Target, a fungal lipase-like domain-containing protein from Paenibacillus, possibly one domain of it: MQMTKEQTDHLDIYLLAGVATRPGFFTDCQQILDGLCRSSWEEVRIQVVYPYGDYTRSLLRQIHEVRRDLFRRSKLRRPGGGQAAAEPVRQTSAGRSVLLIGHSGGGVAAYHAGKMLLEEGIVSDCRMVQVGAPKVRIDPALRDKVSYFYAVDSSGRINDPVTRIGSWGGFRTGRYGVPVWDAFRYAPGHIGSIQVVGGHADYFRARPPFIKDQVSNLQRTLGSVWEWMQDFARSPDYSS
Starting binder, a minibinder: SDYDDLFFYFTAFWSLYQSSQASSSDSSSGGDDDDEDERFRRVFRRQLREFVRALARFFRRARRR

Folding the sequences together gives this model.
């Protein structure tokens, strides 16, 4: 297949909200990402998606839908949040490179959406970022396309209890057929911590009091995401 | 299991409750943002109360069997 310059120069970013998300949750994130990514891509398009609905939708229903997606094991049952996240990508990003960044339950939706889009062959590439998400099992064939970030305080202790929900663990066949427990059997290919002032709702905050050592939570989060993106052999700088 | 469900819903509630308290303590920007923040907090707290009631019903049913 022959790649054109425009296909390799375009990036579509989808910011996927968790449950009960305030409307302006991603505003500062969109501004910073737009500036940051234009140094490496000629065109960047950024959209916000609510895979489980916005804050006016029933909280119980949103949480229940995340639970169903999180503990889904049957390939015959479609993940609702993943489908909702994949639909705008199908409509506007066919043939393009896609980055899905999901917060909380949106991280579960990001994985399921990315998996469906890659399996359908609709996008040229899809990378999935999970920020403060429950641990959904990642298909080992896709692990290198998934990164996972969880919040810690200044002493390195986890301060986001949502990241304790779920498990990547499973048994694998060891030597002589003996089952061996592997805590990372279904883990993302990259797992990193982010020092976050506050907790679960605060990864994307850019203003006081969510600043430590003159670096905001948002800067730390996007710095980690950007560092991971550079590790996948993208041209680091088209505009310099 | 019922214990895995309990852990999931309780952790979700606790995380959302803590987020609600942090938002209440933060200064918002001016004017129109204050009205939207107040509307968000009102709706969110109402939904949290409904969630707690649903969880309490679940516990009562589990205890009775």
């Amino acid at each position: 297949m022959q790649m054109t310059k425009e296909q390799t120069d375009h990036l579509d970013i989808y910011l996927l909200a968790g449950v009960a998300t305030r409307p302006g949750f991603f505003t500062d994130c969109q501004q910073i990402l737009d500036g940051l990514c234009r140094s490496s891509w000629e065109e960047v398009r950024i959209q916000v998606v609510y895979p489980y609905g916005d804050y006016t939708r029933s909280l119980l229903r949103q949480i229940h839908e995340v639970r169903r997606d999180l503990f889904r094991r049957s390939k015959l049952r479609r993940p609702g949040g993943g489908q909702a996240a994949a639909e705008p990508v199908r409509q506007t990003s066919a043939g393009r490179s896609v980055l899905l960044i999901g917060h909380s339950g949106g991280g579960v939706a990001a994985y399921h959406a990315g998996k469906m889009l890659l399996e359908e062959g609709i996008v040229s590439d899809c990378r999935m970022v999970q920020v403060g998400a429950p641990k959904v099992r990642i298909d080992p064939a896709l692990r290198d396309k998934v990164s996972y970030f969880y919040a810690v305080d200044s002493s390195g202790r986890i301060n986001d209890p949502v990241t304790r929900i779920g498990s990547w663990g499973g048994f694998r066949t060891g030597r002589y057929g003996v089952p061996v427990w592997d805590a990372f059997r279904y883990a993302p290919g990259h797992i990193g911590s982010i020092q976050v002032v506050g907790g679960h709702a605060d990864y994307f905050r850019a203003r006081p009091p969510f600043i430590k050592d003159q670096v905001s939570n948002l800067q730390r989060t996007l710095g980690s995401v950007w560092e991971w993106m550079q590790d996948f052999a993208r041209s680091p700088d088209y505009s310099s | 299991s019922d214990y895995d469900d309990l852990f999931f819903y309780f952790t979700a509630f606790w995380s959302l409750y803590q987020s609600s308290q942090a938002s209440s303590s933060d200064s918002s920007s001016g004017g129109d943002d204050d009205d939207e923040d107040e509307r968000f907090r009102r709706v969110f707290r109402r939904q949290l109360r409904e969630f707690v009631r649903a969880l309490a019903r679940f516990f009562r049913r589990a205890r009775r069997r």

The starting design lays two helices against the target. In helix 1, the binder's Phe7, Phe8, Tyr9, Thr11, Ala12 and Leu16 meet a largely nonpolar stretch that includes the target's Leu59, Ile63, Leu70 and Ile165, while Asp5 forms a salt bridge with the target's Arg67. In helix 2, the binder's Phe40, Val43, Phe44, Gln47 and Phe51 cover target loop residues such as Ala20, Arg22 and Tyr55, and reach Leu60 and Ile63. Asp37 pairs with the target's Arg22.

All structures and outcomes here are computed by a structure prediction model, not measured, and real binding may differ. Each mutant is compared with the running best and replaces it only if it ranks higher.

## Trial 1: Ser25→Glu

Problem: Ser25 lies near the end of helix 1. What does a negative charge do there?

Solution: The mutant ranks about level with the starting design, which remains the running best. Neither Ser25 nor Glu25 holds a steady contact with the target. A side chain that meets nothing probably has little to change, charged or not.

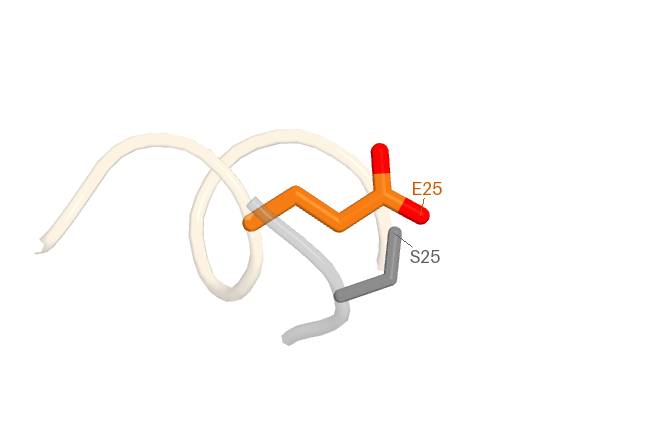
Close-up of Ser25→Glu, old side chain gray and new one orange, with no target residue (blue) close enough to be drawn. The close-ups each come from a single predicted structure, whose polar contacts are dashed; the text goes by what most predictions agree on, which may be fewer bonds.

## Trial 2: Phe8→Leu, Asp37→Trp

Problem: One edit trims an aromatic residue in helix 1; the other puts a large aromatic in place of an acid in helix 2. How does the pair fare?

Solution: It ranks lower, so the running best stands. Phe8 had packed against the target's Ile63, Arg67, Leu70 and Ile165, and Asp37 had paired with the target's Arg22. The mutant's placement is too uncertain to read new contacts. Leucine is nonpolar too, but smaller and without a ring, so it may fill this site less well. The two edits can't be separated.

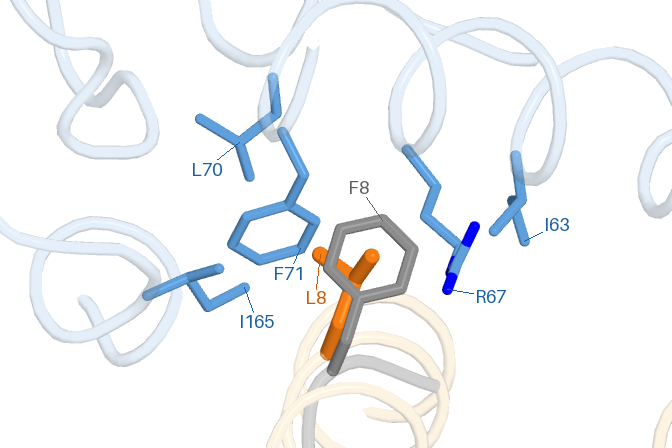
Close-up of Phe8→Leu with the target's Ile63, Arg67, Leu70, Phe71 and Ile165.

## Trial 3: Leu16→Tyr, Ser19→Tyr, Gln47→Trp

Problem: Three positions, two in helix 1 and one in helix 2, all receive bulky aromatics. Does the added surface help?

Solution: This is a far poorer predicted binder, and the edits are dropped. Leu16 had packed on the target's Val19 and Leu59, and Ser19 had only grazed Ala201. Gln47 had hydrogen-bonded to the backbone of the target's Tyr55, Arg57 and Leu59, which tryptophan is poorly equipped to replace. That may be part of the loss, but the mutant has no reliable pose and the edits came together.

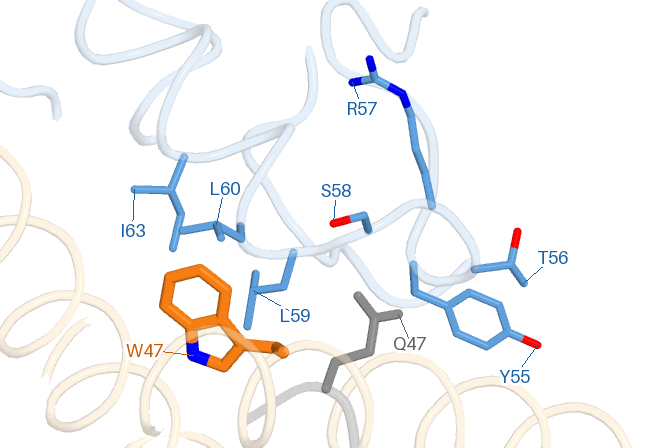
Close-up of Gln47→Trp, laid onto the earlier design's pose, with the target's Tyr55, Thr56, Arg57, Ser58, Leu59, Leu60 and Ile63.

## Trial 4: Phe8→Asp, Phe40→Glu

Problem: Each helix trades a phenylalanine for an acid. Can charge stand in for an aromatic ring?

Solution: The mutant ranks far lower, and the running best is unchanged. Phe8 had its nonpolar contacts with the target's Ile63, Leu70 and Ile165; Phe40 had packed on the target's Arg22 and Tyr55. Setting a charge among nonpolar neighbors is usually costly, which likely hurts at position 8. No dependable pose shows what the acids do instead, or how the blame divides.

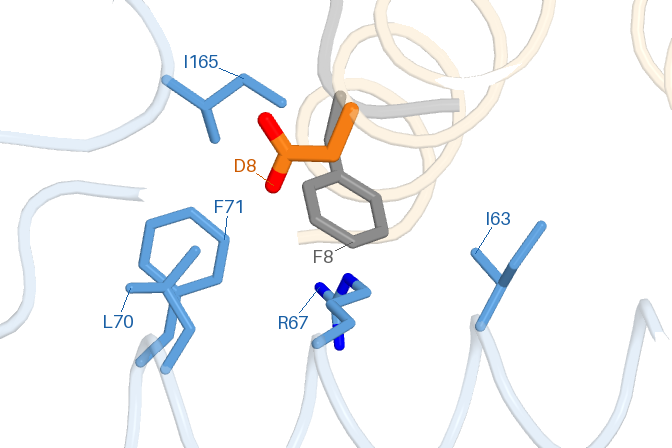
Close-up of Phe8→Asp, laid onto the earlier design's pose, with the target's Ile63, Arg67, Leu70, Phe71 and Ile165.

## Trial 5: Asp5→Leu, Phe8→Lys

Problem: Near the start of helix 1, an acid becomes nonpolar and an aromatic becomes basic. What follows?

Solution: A far poorer predicted binder results, and neither edit is kept. Asp5 had made a salt bridge with the target's Arg67, which Phe8 also touched. The pair removes a negative charge near that arginine and adds a positive one, a plausible source of repulsion. The new pose is not trustworthy enough to confirm it.

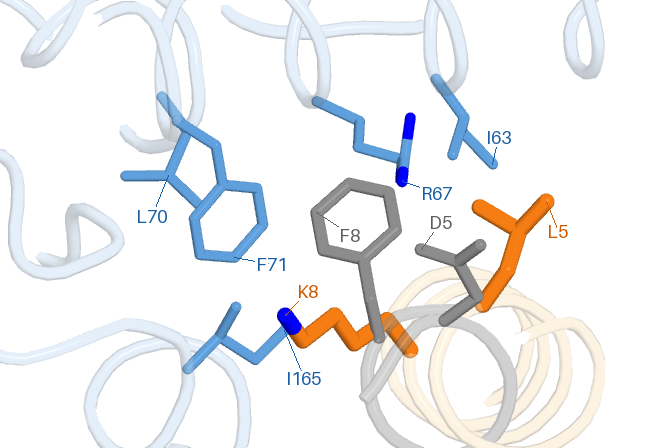
Close-up of Phe8→Lys and Asp5→Leu with the target's Ile63, Arg67, Leu70, Phe71 and Ile165.

## Trial 6: Thr11→Met

Problem: Here a single edit in helix 1 swaps a compact side chain for a long, flexible one. Is longer better?

Solution: The mutant ranks lower, and Thr11 stays. Threonine had packed on the target's Pro161 and Ile165. With only one edit, the drop belongs to methionine, whose extra length may not fit the space available. The model gives no clear pose, so that remains a guess.

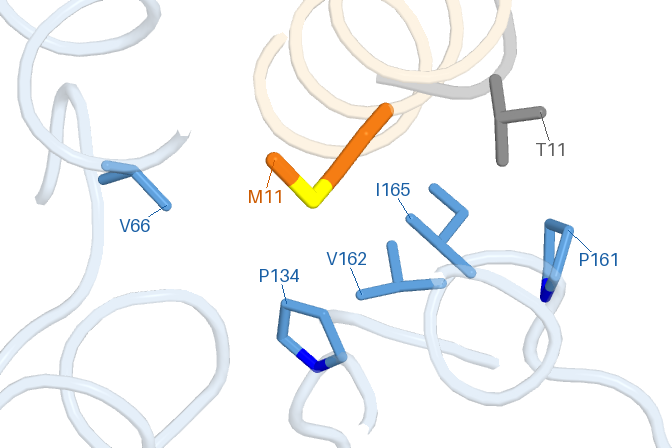
Close-up of Thr11→Met with the target's Val66, Pro134, Pro161, Val162 and Ile165.

## Trial 7: Asp5→Glu, Leu16→Lys, Phe51→Glu

Problem: One acid is lengthened, and two nonpolar residues, one in each helix, become charged. How does the mutant rank?

Solution: Far lower; the running best holds. Leu16 had packed on the target's Val19 and Leu59, and Phe51 on the target's Leu60 and Ile63. Charges facing those nonpolar residues are a likely problem. Asp5→Glu keeps the negative charge near the target's Arg67, but its own effect is hidden, since the pose is unclear and all three edits arrived at once.

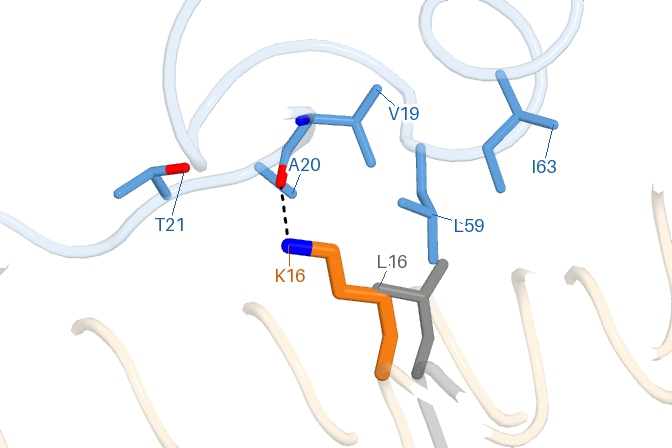
Close-up of Leu16→Lys with the target's Val19, Ala20, Thr21, Leu59 and Ile63.

## Trial 8: Ser20→Leu, Phe40→Trp

Problem: Helix 1 gains a nonpolar residue, and helix 2 exchanges one aromatic for a larger one. What changes?

Solution: The mutant is a better predicted binder and becomes the running best, with both edits carried forward. Position 20 has no steady target contact before or after. Phe40 had packed on the target's Arg22 and Tyr55; Trp40 keeps both, adds Pro23, and hydrogen-bonds to the backbone of the target's Ala20. The larger, partly polar ring probably helps, though Leu20 hasn't been tested apart.

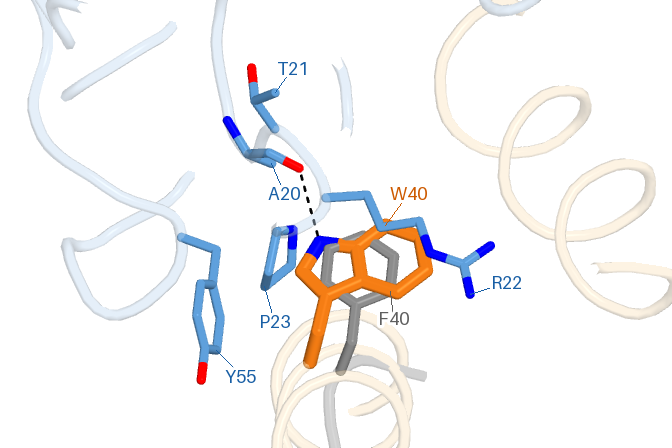
Close-up of Phe40→Trp with the target's Ala20, Thr21, Arg22, Pro23 and Tyr55.

## Trial 9: Phe8→Gln, Ser27→Tyr, Glu36→Asp

Problem: An aromatic turns polar in helix 1, a loop serine turns aromatic, and an acid in helix 2 is shortened. Where does this land?

Solution: Much further down the ranking, so nothing is kept. Phe8 had its nonpolar contacts, Ser27 touched nothing steadily, and Glu36 packed on the target's Pro23 and hydrogen-bonded to its Tyr55. Polar glutamine probably suits the nonpolar neighbors of position 8 poorly. Without a firm pose, the share of each edit is unknown.

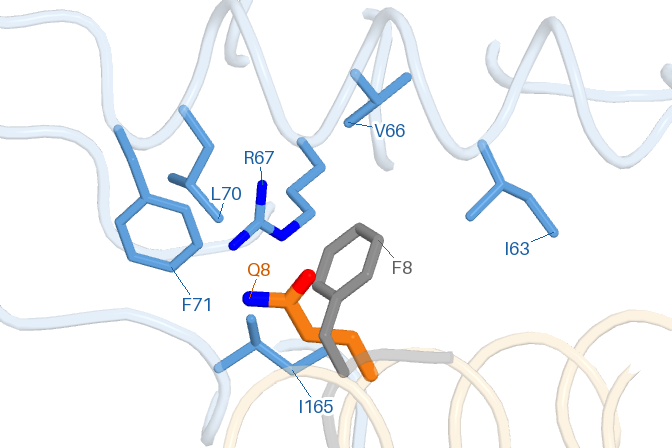
Close-up of Phe8→Gln with the target's Ile63, Val66, Arg67, Leu70, Phe71 and Ile165.

## Trial 10: Phe8→Gln, Ser19→Val, Ala22→Lys

Problem: The same edit at position 8 now comes with a nonpolar residue and a basic one further along helix 1. Does the new company matter?

Solution: The mutant again ranks far lower and is set aside. Ser19 had brushed the target's Ala201 and Arg205; Ala22 had brushed Asp202, Arg205 and Phe210. Lys22 could repel the target's Arg205, but no settled pose supports that, and Gln8 is an equally open suspect.

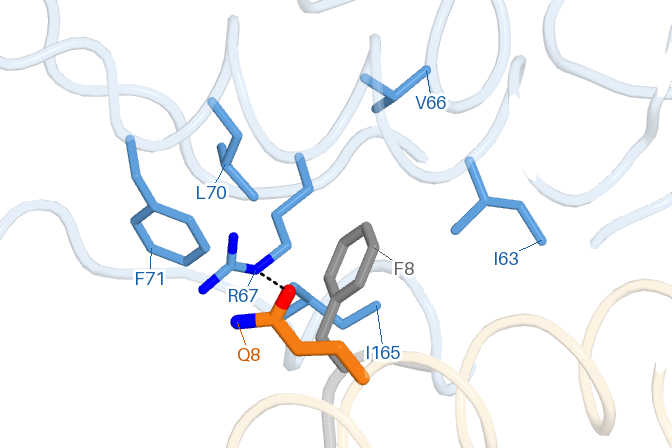
Close-up of Phe8→Gln with the target's Ile63, Val66, Arg67, Leu70, Phe71 and Ile165.

## Trial 11: Phe8→Gln, Ala12→Val, Ser27→Tyr

Problem: Position 8 becomes glutamine once more, now beside a larger nonpolar residue at 12 and a loop tyrosine. What is the result?

Solution: A poorer predicted binder, and the running best stays. This time the contacts can be read. Gln8 touches the target's Phe71 and Ile165 but loses Ile63, Arg67 and Leu70. Val12 still packs on Ile63, as Ala12 did, and Tyr27 meets nothing steadily. The contacts lost at position 8 are the likeliest explanation, though not an isolated one.

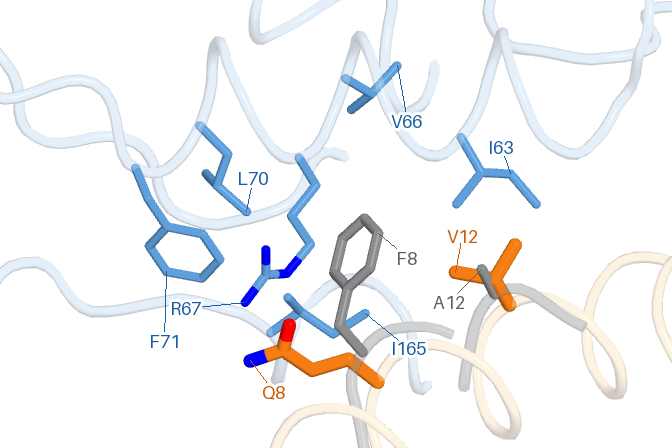
Close-up of Phe8→Gln and Ala12→Val with the target's Ile63, Val66, Arg67, Leu70, Phe71 and Ile165.

## Trial 12: Asp26→Gln

Problem: A loop acid becomes its neutral, polar near-relative. How much does the charge matter?

Solution: Hardly at all: the mutant ranks about the same, and Asp26 is retained. Asp26 had formed a salt bridge with the target's Arg205, while Gln26 has no steady contact. This pairing may add little to the predicted binding.

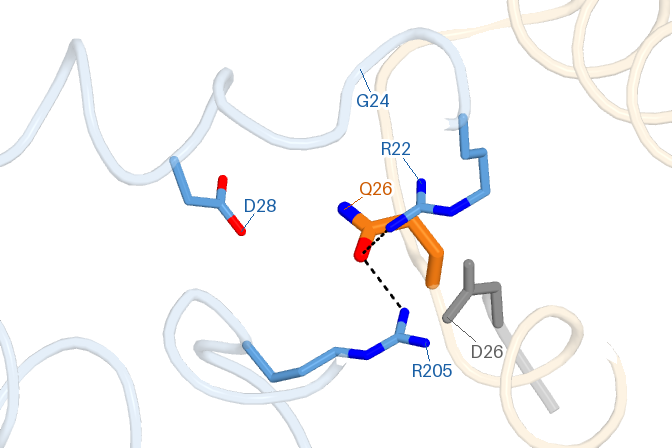
Close-up of Asp26→Gln with the target's Arg22, Gly24, Asp28 and Arg205.

## Trial 13: Ser15→Thr, Ser27→Tyr, Phe44→Gln

Problem: Helix 1 gains a methyl group, the loop gains a ring, and helix 2 gives up a phenylalanine for a polar residue. What is the net effect?

Solution: The mutant ranks higher and becomes the running best, carrying all three edits. Ser15 had packed only on the target's His200; Thr15 adds Pro161 and Val162. Gln44 gives up packing on Ala20 and hydrogen-bonds to the backbone of the target's Tyr55. Tyr27 has no steady contact, and Phe8 now also reaches Val66. Threonine's extra nonpolar surface may help, but the trio shares the credit.

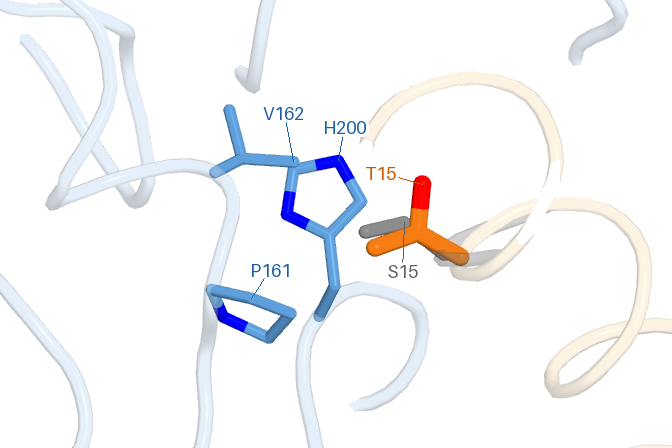
Close-up of Ser15→Thr with the target's Pro161, Val162 and His200.

## Trial 14: Ser23→Glu, Trp40→Gln

Problem: An acid appears in helix 1, and the tryptophan of helix 2 becomes a smaller polar residue. Is this a good exchange?

Solution: The mutant ranks far lower and isn't adopted. Glu23 does gain a salt bridge with the target's Arg22. Gln40, however, keeps packing only on Tyr55, with a hydrogen bond to Arg22, and loses Pro23 and the bond to the backbone of Ala20. Losing the broad aromatic surface probably outweighs the new polar contacts, though the edits were made together.

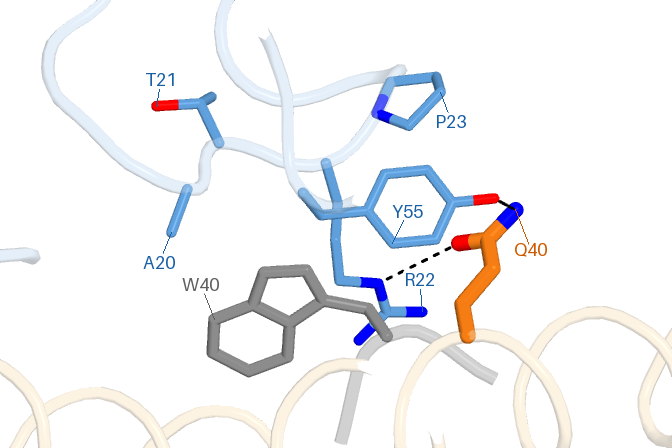
Close-up of Trp40→Gln with the target's Ala20, Thr21, Arg22, Pro23 and Tyr55.

## Trial 15: Thr15→Phe, Gln47→Glu

Problem: Helix 1 takes a large ring at position 15, and helix 2 swaps a neutral amide for an acid of similar size. What happens?

Solution: It is a far poorer predicted binder, and the running best stands. Phe15 holds the target's His200 and gains Ala201, but loses Pro161 and Val162. Glu47 keeps its hydrogen bond to the backbone of Leu59 and loses those to Tyr55 and Arg57. Those lost bonds offer a likely reason, but the two edits remain entangled.

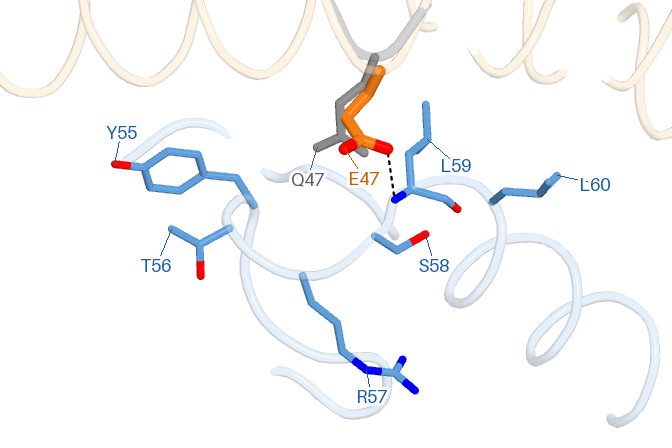
Close-up of Gln47→Glu with the target's Tyr55, Thr56, Arg57, Ser58, Leu59 and Leu60.

## Trial 16: Ala54→Phe

Problem: A lone edit in helix 2 replaces a tiny side chain with a large aromatic one. Does it find a use?

Solution: Yes: the mutant ranks higher and becomes the running best. Ala54 had merely skimmed the target's Leu60, whereas Phe54 packs on both Leu60 and His64. The binder's Tyr9 now packs on His64 as well. Since nothing else was changed, the gain belongs to this edit, probably through its added nonpolar, aromatic surface.

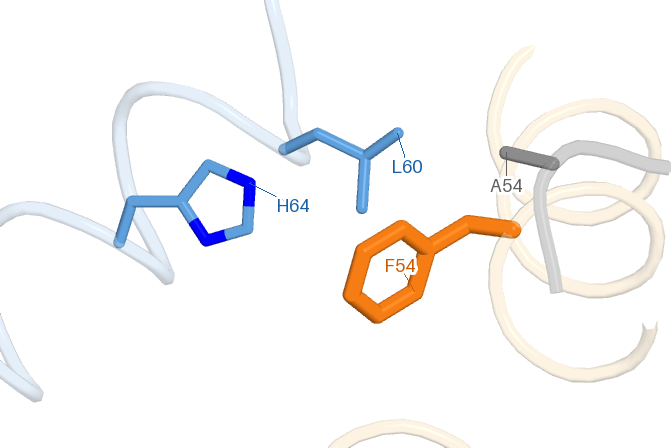
Close-up of Ala54→Phe with the target's Leu60 and His64.

## Trial 17: Ala12→Val, Ser19→Val, Asp37→Ile

Problem: Three positions, two in helix 1 and one in helix 2, take on branched nonpolar residues. How do they do together?

Solution: The mutant is a better predicted binder and becomes the running best, with all three edits. Val12 packs firmly on the target's Ile63, and Val19 on Ala201, where their predecessors made only light contact. Ile37 merely brushes Pro23, much as Asp37 had brushed Arg22. A few contacts are lost: Phe8 with Val66, Thr11 with Val162, and Thr15 with Pro161. Added nonpolar surface in helix 1 may outweigh them, but no edit is isolated.

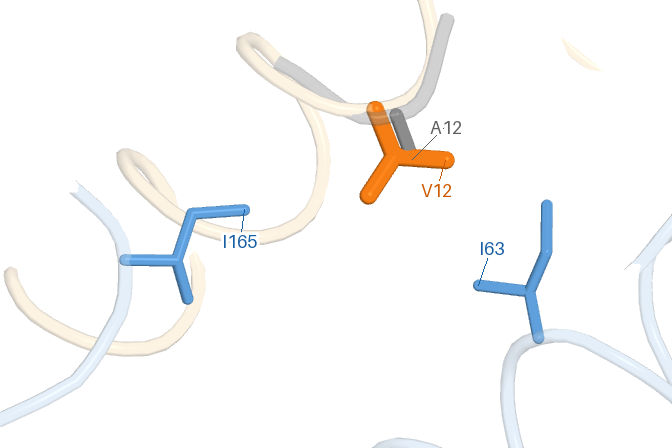
Close-up of Ala12→Val with the target's Ile63 and Ile165.

## The final design

This last mutant is the best overall, and it ranks far higher than the starting design.

Final binder: SDYDDLFFYFTVFWTLYQVLQASSSDYSSGGDDDDEIERWRRVQRRQLREFVRFLARFFRRARRR

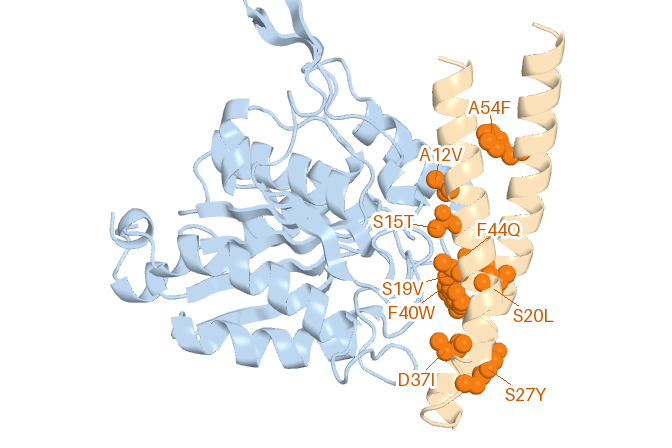
The whole final complex, target pale blue and binder pale orange, with the side chains that differ from the start as orange spheres.

## What this target wants from a binder

The predictions favor a nonpolar, partly aromatic helix 1. Position 8 appears to want phenylalanine against the target's Ile63, Arg67, Leu70, Phe71 and Ile165: leucine, aspartate, lysine and glutamine all came with lower ranks, though always beside other edits. Position 11 favors compact threonine over methionine, a clean comparison. Valine at 12 and 19 and threonine at 15 belong to the best design, but each rose in company. Leucine at 16 and an acid at 5, facing the target's Arg67, look worth keeping, with less certainty.

In helix 2, the clearest gain is phenylalanine at 54, against the target's Leu60 and His64. Tryptophan at 40 seems to suit Ala20, Arg22, Pro23 and Tyr55 better than phenylalanine, glutamate or glutamine, and glutamine at 47 seems valuable for its bonds to the target's backbone. Phenylalanine at 51 is best left nonpolar. None of these three was tested alone.

The predictions advise against charged or polar residues at the nonpolar contacts, and against assuming that bulk always helps. Nor does a new salt bridge guarantee a gain: Glu23 made one in a mutant that fell far, and losing Asp26's changed almost nothing.